The target is an acyltransferase from Bacteroides.

Target sequence: MSLYQFRRKLSFLISLPYSLFFNFYYLPFRQAIKMPIILYSPHFWSLKGRVVIDAPQVRFGMIRLGLFNASINNEKGFVWMNEAGTVIFHGSFAAGSGSVIKIGHPRAVLEIGDNVSNASSLKIDCHYRINIGKRGKFGWGVIIMDSNLHRLKNSDGTWVGKGYDAVEIGENSWISSQCVILPGTKFPPYSVCALGSVLNRDYLNGEKGLYAGRPAKLIKTGIWRDMADNTIDYNEI

Starting binder sequence: DDDDDDFDDAAAGNRGVPSALRAAAKEQGIDLRELKKLFMAALREFLEENPDEFDKEDRKKILKAMEKLFDKFIREEKKE

Here is the predicted structure of the unmutated complex.
Amino acid sequence: MSLYQFRRKLSFLISLPYSLFFNFYYLPFRQAIKMPIILYSPHFWSLKGRVVIDAPQVRFGMIRLGLFNASINNEKGFVWMNEAGTVIFHGSFAAGSGSVIKIGHPRAVLEIGDNVSNASSLKIDCHYRINIGKRGKFGWGVIIMDSNLHRLKNSDGTWVGKGYDAVEIGENSWISSQCVILPGTKFPPYSVCALGSVLNRDYLNGEKGLYAGRPAKLIKTGIWRDMADNTIDYNEI
Amino acid sequence: DDDDDDFDDAAAGNRGVPSALRAAAKEQGIDLRELKKLFMAALREFLEENPDEFDKEDRKKILKAMEKLFDKFIREEKKE
Repeated sequence: MSLYQFRRKLSFLISLPYSLFFNFYYLPFRQAIKMPIILYSPHFWSLKGRVVIDAPQVRFGMIRLGLFNASINNEKGFVWMNEAGTVIFHGSFAAGSGSVIKIGHPRAVLEIGDNVSNASSLKIDCHYRINIGKRGKFGWGVIIMDSNLHRLKNSDGTWVGKGYDAVEIGENSWISSQCVILPGTKFPPYSVCALGSVLNRDYLNGEKGLYAGRPAKLIKTGIWRDMADNTIDYNEI
Repeated sequence: DDDDDDFDDAAAGNRGVPSALRAAAKEQGIDLRELKKLFMAALREFLEENPDEFDKEDRKKILKAMEKLFDKFIREEKKE
């Protein structure tokens, strides 16, 4: 048994009391008893608001928060900070170690579609509305925010916009590591955002394909990640 | 820079776990012993369905540790 596998198992066991608490605190009894949400080294900064599982089946461990994966990013723990809003899980979800889920407003809604996963250090700062489509894949160190938390003023004292806007990530999309998703982003389904990019607008008027840059722009159409193929054959080169 | 993966937050959270479990059990009209039985059955099934993650030795250790912890919660309930 590797030290990597040992760390995962130990964190699971040590955190089971927290997982027990979290499920029975947030979920109706019929769901909580199945233990759908498993936490790994959690830190509860705020336990307000609501958590909803709206899925056809509820299974033990279908949602895993803070699981250590052997990635280049090595942050520990998982932070939960729901100040007042609602988190809705529509199926299985995984956020790796170092991840943060923050819900900062009573009207805020974070929706996560079925079969969404992150390798590690997914940072979600939700104050309004974030919707992640099913089968979305997120590399390590991705940041998703729907609010600038503060507004800007023009030099004449007038306000520049409202400082927040909904984020929508299309189904079957791949957001590569270290991408930043800013307020008002609408990202097309079956598309890829390249490592280190900044998404900052509605991209639904564009085509499906590869987006890259800071800010991101469409680079090439008609390409995407095969979600069923998770390997590379290094022997072919 | 934390070498140690044990955390005092886990211990502090454990004090809230019995209260949440007692509330859930009371809502359902069952006691903590019945809740323990339901939880342990669900945990056992999960461990058995994931043999690649949890071998036979892992399952034995995890089930034993959680049974002891749950029995502690039950004893604390009886103290009033």

Every structure and outcome here reflects a computational prediction of the interface, not a laboratory measurement.

## Step 1: Loop and helices

With F7E, A10N, A24V and F46Y, predicted binding is greatly reduced. Binder A24, in helix 1, originally lies against target F24 and F29, and binder F46, in helix 2, against target F12 and F60. A branched valine or an added hydroxyl may fit these aromatic surfaces poorly, but the variant has no reliable placement to inspect. The starting sequence remains the working design.

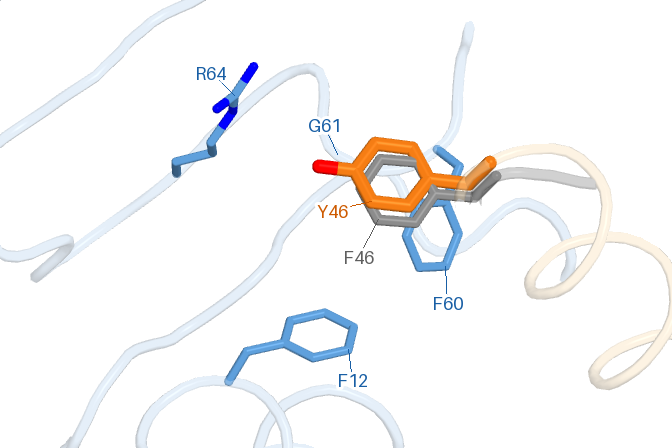
F46Y near target F12, F60 and R64, with the old side chain gray, the new one orange and target residues blue. Only one of the repeated predictions is pictured each time, with dashes for its possible hydrogen bonds; only those that persist from model to model count as bonds in the text.

## Step 2: Two smaller side chains

L21A, I30V and N50Y give what is expected to be a much weaker binder. Binder L21 and I30 normally cover target F24 and F29, respectively. Shortening both plausibly exposes hydrophobic surface, though the uncertain model cannot exclude an effect of the tyrosine.

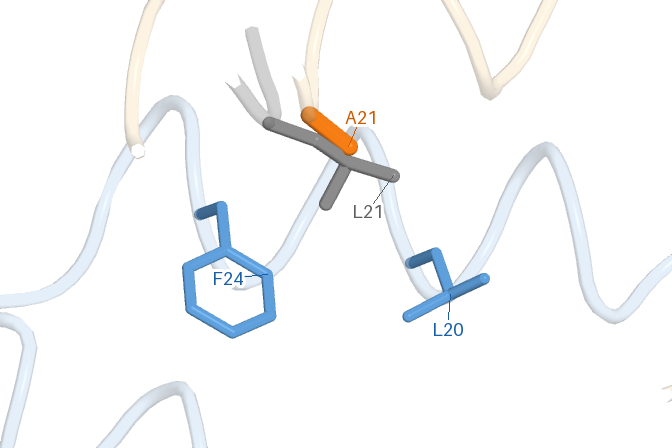
L21A, laid onto the earlier design's pose, with target L20 and F24.

## Step 3: Arginine and isoleucines

After A10R, F46I and M66I, predicted binding is reduced. Binder I46 keeps target F60 and reaches K34, but loses F12. In helix 3, binder I66 keeps target L16 but loses L13. Isoleucine is hydrophobic, yet may lack the reach to cover this part of the target helix.

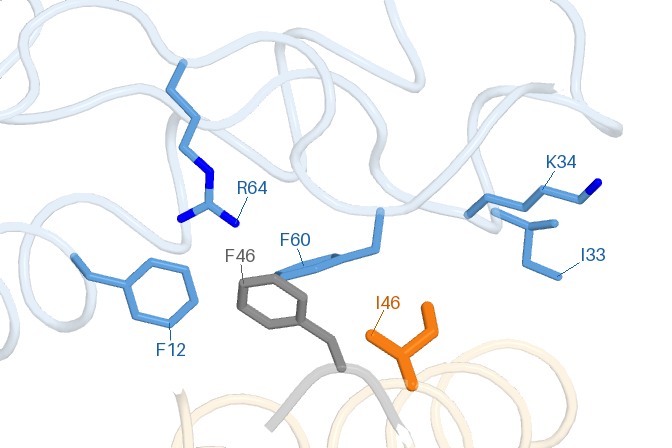
F46I with target F12, K34 and F60.

## Step 4: The N-terminal region

The variant carrying D2P, D9P, A10Q and P18A is expected to be a stronger binder. Binder position 9 gives up a hydrogen bond to target H43, and both P9 and Q10 form backbone hydrogen bonds with target Y18. Proline restricts the backbone and may help settle this loop, while binder positions 2 and 18 make no lasting contact. Elsewhere, binder F46 gains target I38, and binder F70 gains target L20. No change can be credited alone, and all four enter the working design.

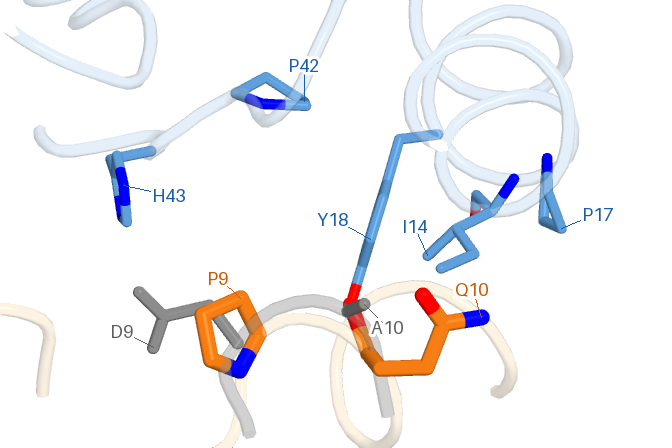
D9P and A10Q near target Y18, P42 and H43.

## Step 5: Tyrosines in the loop

Predicted binding is essentially unchanged by P9Y, Q10Y and V17I. The loop's hydrogen bonds to target Y18 disappear, while the larger binder I17 adds Y18 to its existing partners, target P17 and F21. Gain and loss may cancel, and the working design stays as it is.

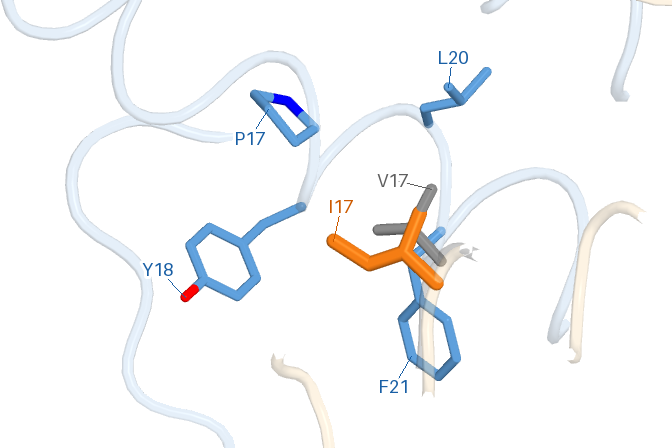
V17I with target P17, Y18 and F21.

## Step 6: Charges and branching

Combining A24V, I30R, F46I and E53M greatly reduces predicted binding, and the model no longer places the binder reliably. The changes put a charge where binder I30 meets target F29, remove the ring of binder F46, and eliminate the salt bridge from binder E53 to target R64. Any of these could matter, as could the valine.

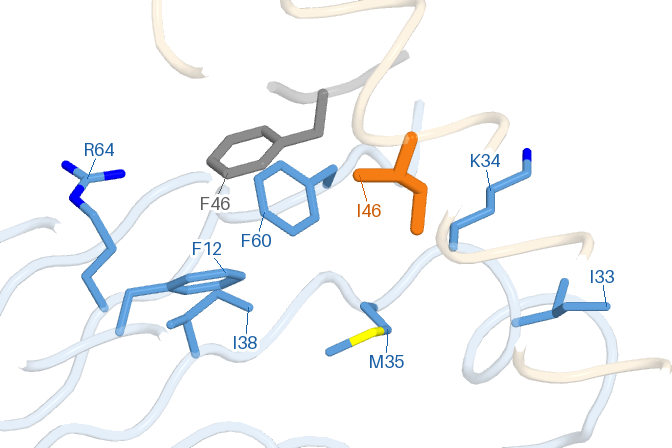
F46I with target F12, I38, F60 and R64.

## Step 7: Redistributing aromatic rings

A much weaker binder is expected from L38F, F46T and F70M. In the working design, binder F46 spans target F12, I38 and F60, a hydrophobic patch that small, polar threonine probably cannot fill. The ring at binder 38 might also crowd target F29 and I33, although the new arrangement is unresolved.

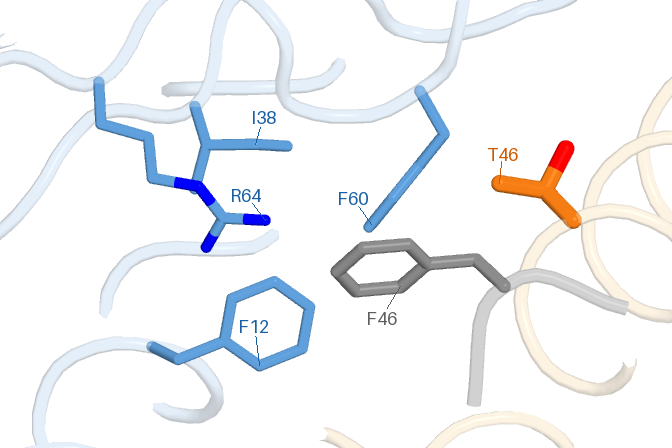
F46T with target F12, I38 and F60.

## Step 8: The end of helix 1

D3Q, A24G and Q28V leave predicted binding sharply reduced, with no dependable placement. Glycine removes the methyl group facing target F24 and F29, and valine shortens the binder's reach toward F29. Both residues also favor helices less than those they replace, so helix 1 may be destabilized.

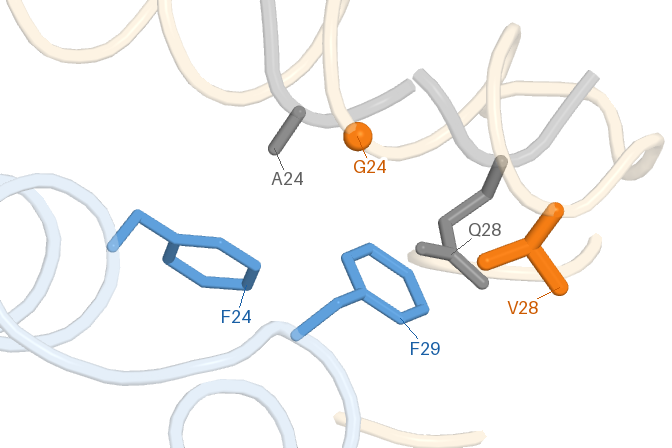
A24G and Q28V with target F24 and F29.

## Step 9: Changes in each helix

With A24P, L38F, F46M and D58E, the design is expected to bind far more weakly. Proline lacks the amide hydrogen needed within a helix, and flexible methionine replaces the flat ring against target F12 and F60. Glutamate retains the charge that pairs binder 58 with target K9. The model is too uncertain to separate these effects.

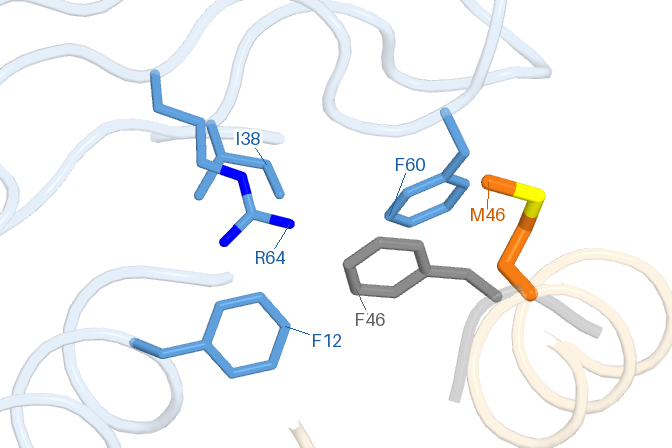
F46M, laid onto the earlier design's pose, with target F12, I38 and F60.

## Step 10: Polar substitutions

D3E, N14K and L35S leave predicted binding about the same. In helix 2, binder S35 keeps target F29 but loses F24 and I33. Meanwhile, binder E3 reaches target K48, binder K14 meets target Y18, and the N-terminal loop gains hydrophobic contacts. These may offset the lost leucine, but the changes are not carried forward.

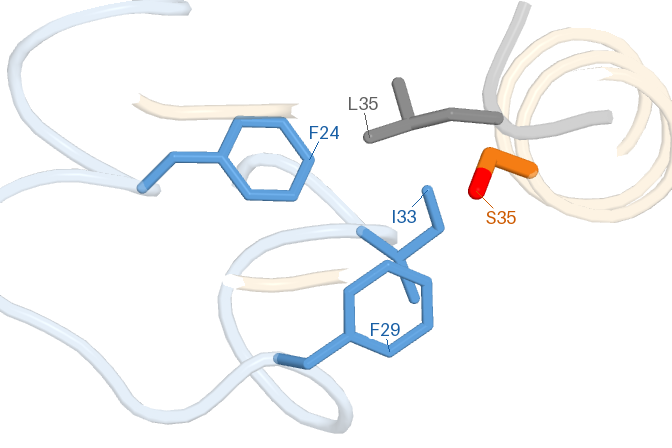
L35S with target F24, F29 and I33.

## Step 11: Adding rings

Predicted binding is greatly reduced by V17I, Q28F, L47F and I62H, and the binder's position becomes uncertain. V17I was tolerated in step 5, which points toward the other changes. Histidine puts a polar ring where binder I62 meets target F12 and L13, and either new phenylalanine could cause crowding.

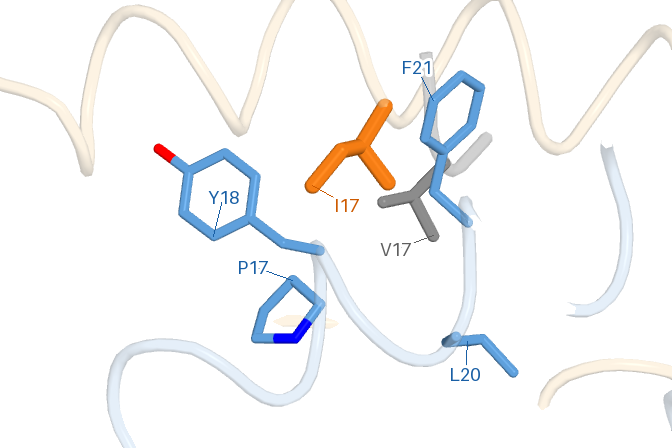
V17I with target P17, Y18 and F21.

## Step 12: Glutamines

P9Q, N14Q, L21I and L35Q yield a design expected to be a far weaker binder. Since serine was tolerated at binder 35, polarity there is an incomplete explanation. Isoleucine's branching might disturb the fit of binder 21 against target L20 and F24, but no trustworthy new contacts are available to check.

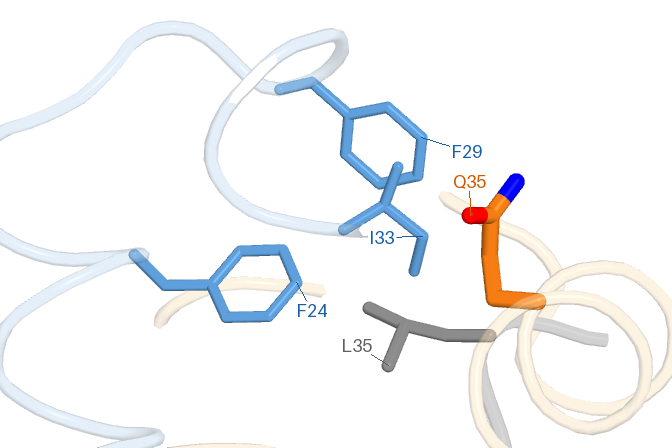
L35Q, laid onto the earlier design's pose, with target F24, F29 and I33.

## Step 13: Size and charge

Following V17A, A24E, L43F and D58Q, predicted binding is again greatly reduced, without a settled placement. Binder A17 offers less surface to target P17 and F21, binder E24 brings a charge toward the target's phenylalanines, and neutral binder Q58 cannot form the salt bridge with target K9. The cost may be cumulative.

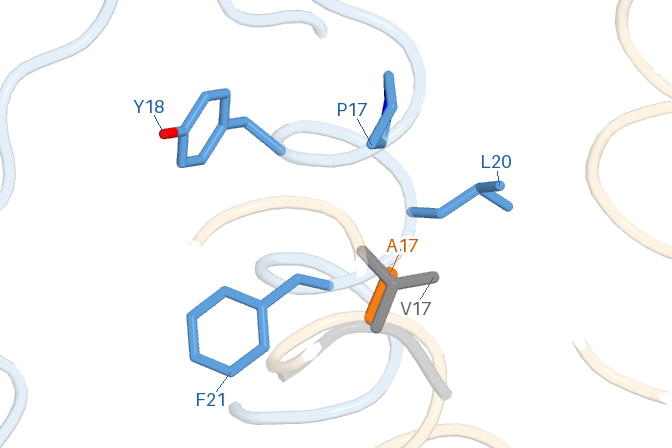
V17A with target P17, Y18 and F21.

## Step 14: Lysine and glutamate

P2N, Q28K and A42E make no appreciable difference to predicted binding. Binder K28 still lies against target F29, and binder E42 trades contact with target F60 for a salt bridge to K34. Lost hydrophobic contacts, including binder F46 with target I38, may balance that gain. The working design is retained.

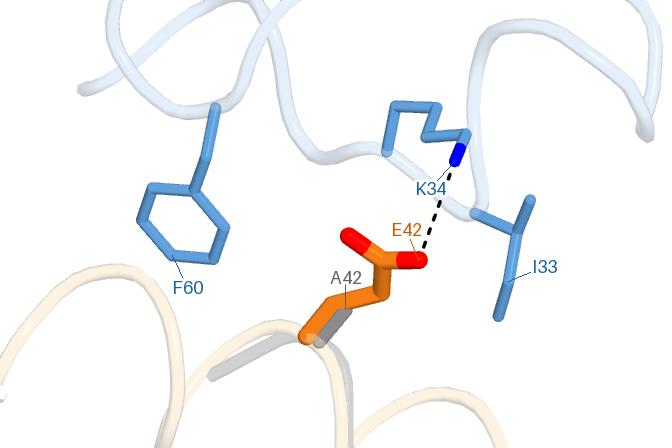
A42E with target I33, K34 and F60.

## Step 15: Leucine, glutamate and phenylalanine

With N14L, A42E and A65F, predicted binding is improved. Binder L14 rests against target P17, which asparagine only grazed. In helix 3, binder F65 covers target L13 and P17, where alanine had only a marginal contact with L13. Binder E42 again pairs with target K34, now while keeping F60. Because A42E brought no net gain in step 14, the added hydrophobic coverage probably contributes, though no change is isolated. All three are kept.

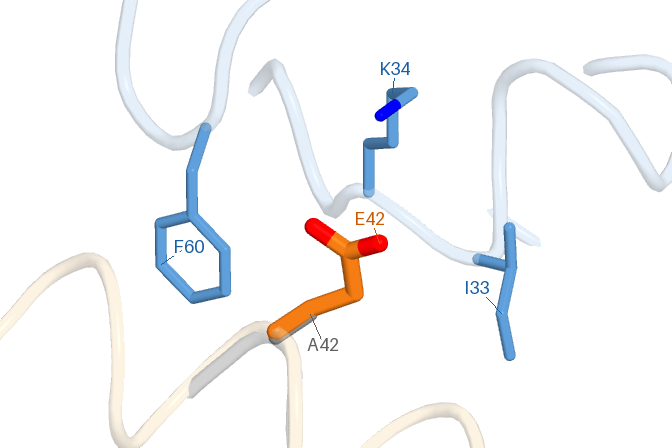
A42E with target I33, K34 and F60.

## What the predictions favor

The best design combines the changes from steps 4 and 15. It has a confidently modelled interface and is expected to be a stronger binder than the start.

Final binder sequence: DPDDDDFDPQAAGLRGVASALRAAAKEQGIDLRELKKLFMAELREFLEENPDEFDKEDRKKILKFMEKLFDKFIREEKKE

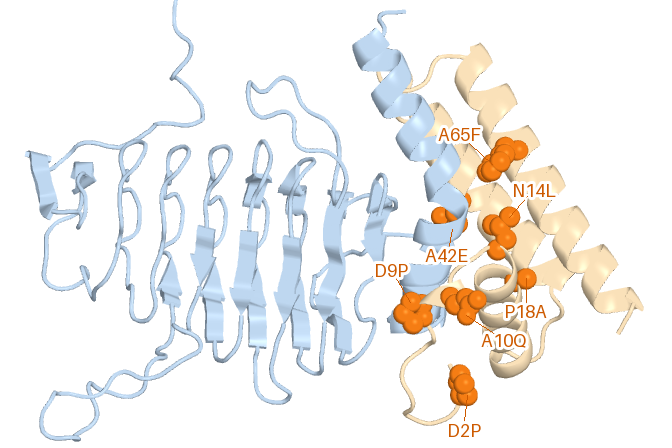
The final complex, with the target pale blue, the binder pale orange and side chains that differ from the start as orange spheres.

The predictions favor broad hydrophobic coverage of the target helix from F12 to F24. Binder L14, V17, L21, I62 and F65 supply aliphatic or aromatic surface here, while binder I30, L35 and L38 cover target F29, and F39 and L43 meet target F60. Acidic binder residues E42, E53 and D58 complement target K34, R64 and K9, respectively.

Phenylalanine appears best suited to binder 46, against target F12, I38 and F60, and small, helix-friendly alanine to binder 24, beside target F24. Every variant replacing either has reduced predicted binding, though always alongside other changes. Binder 9, 10, 28 and 35 tolerate some substitutions. The predictions argue against shrinking several hydrophobic anchors at once, placing charges against the target's aromatic rings, and putting glycine or proline in the contact region of helix 1.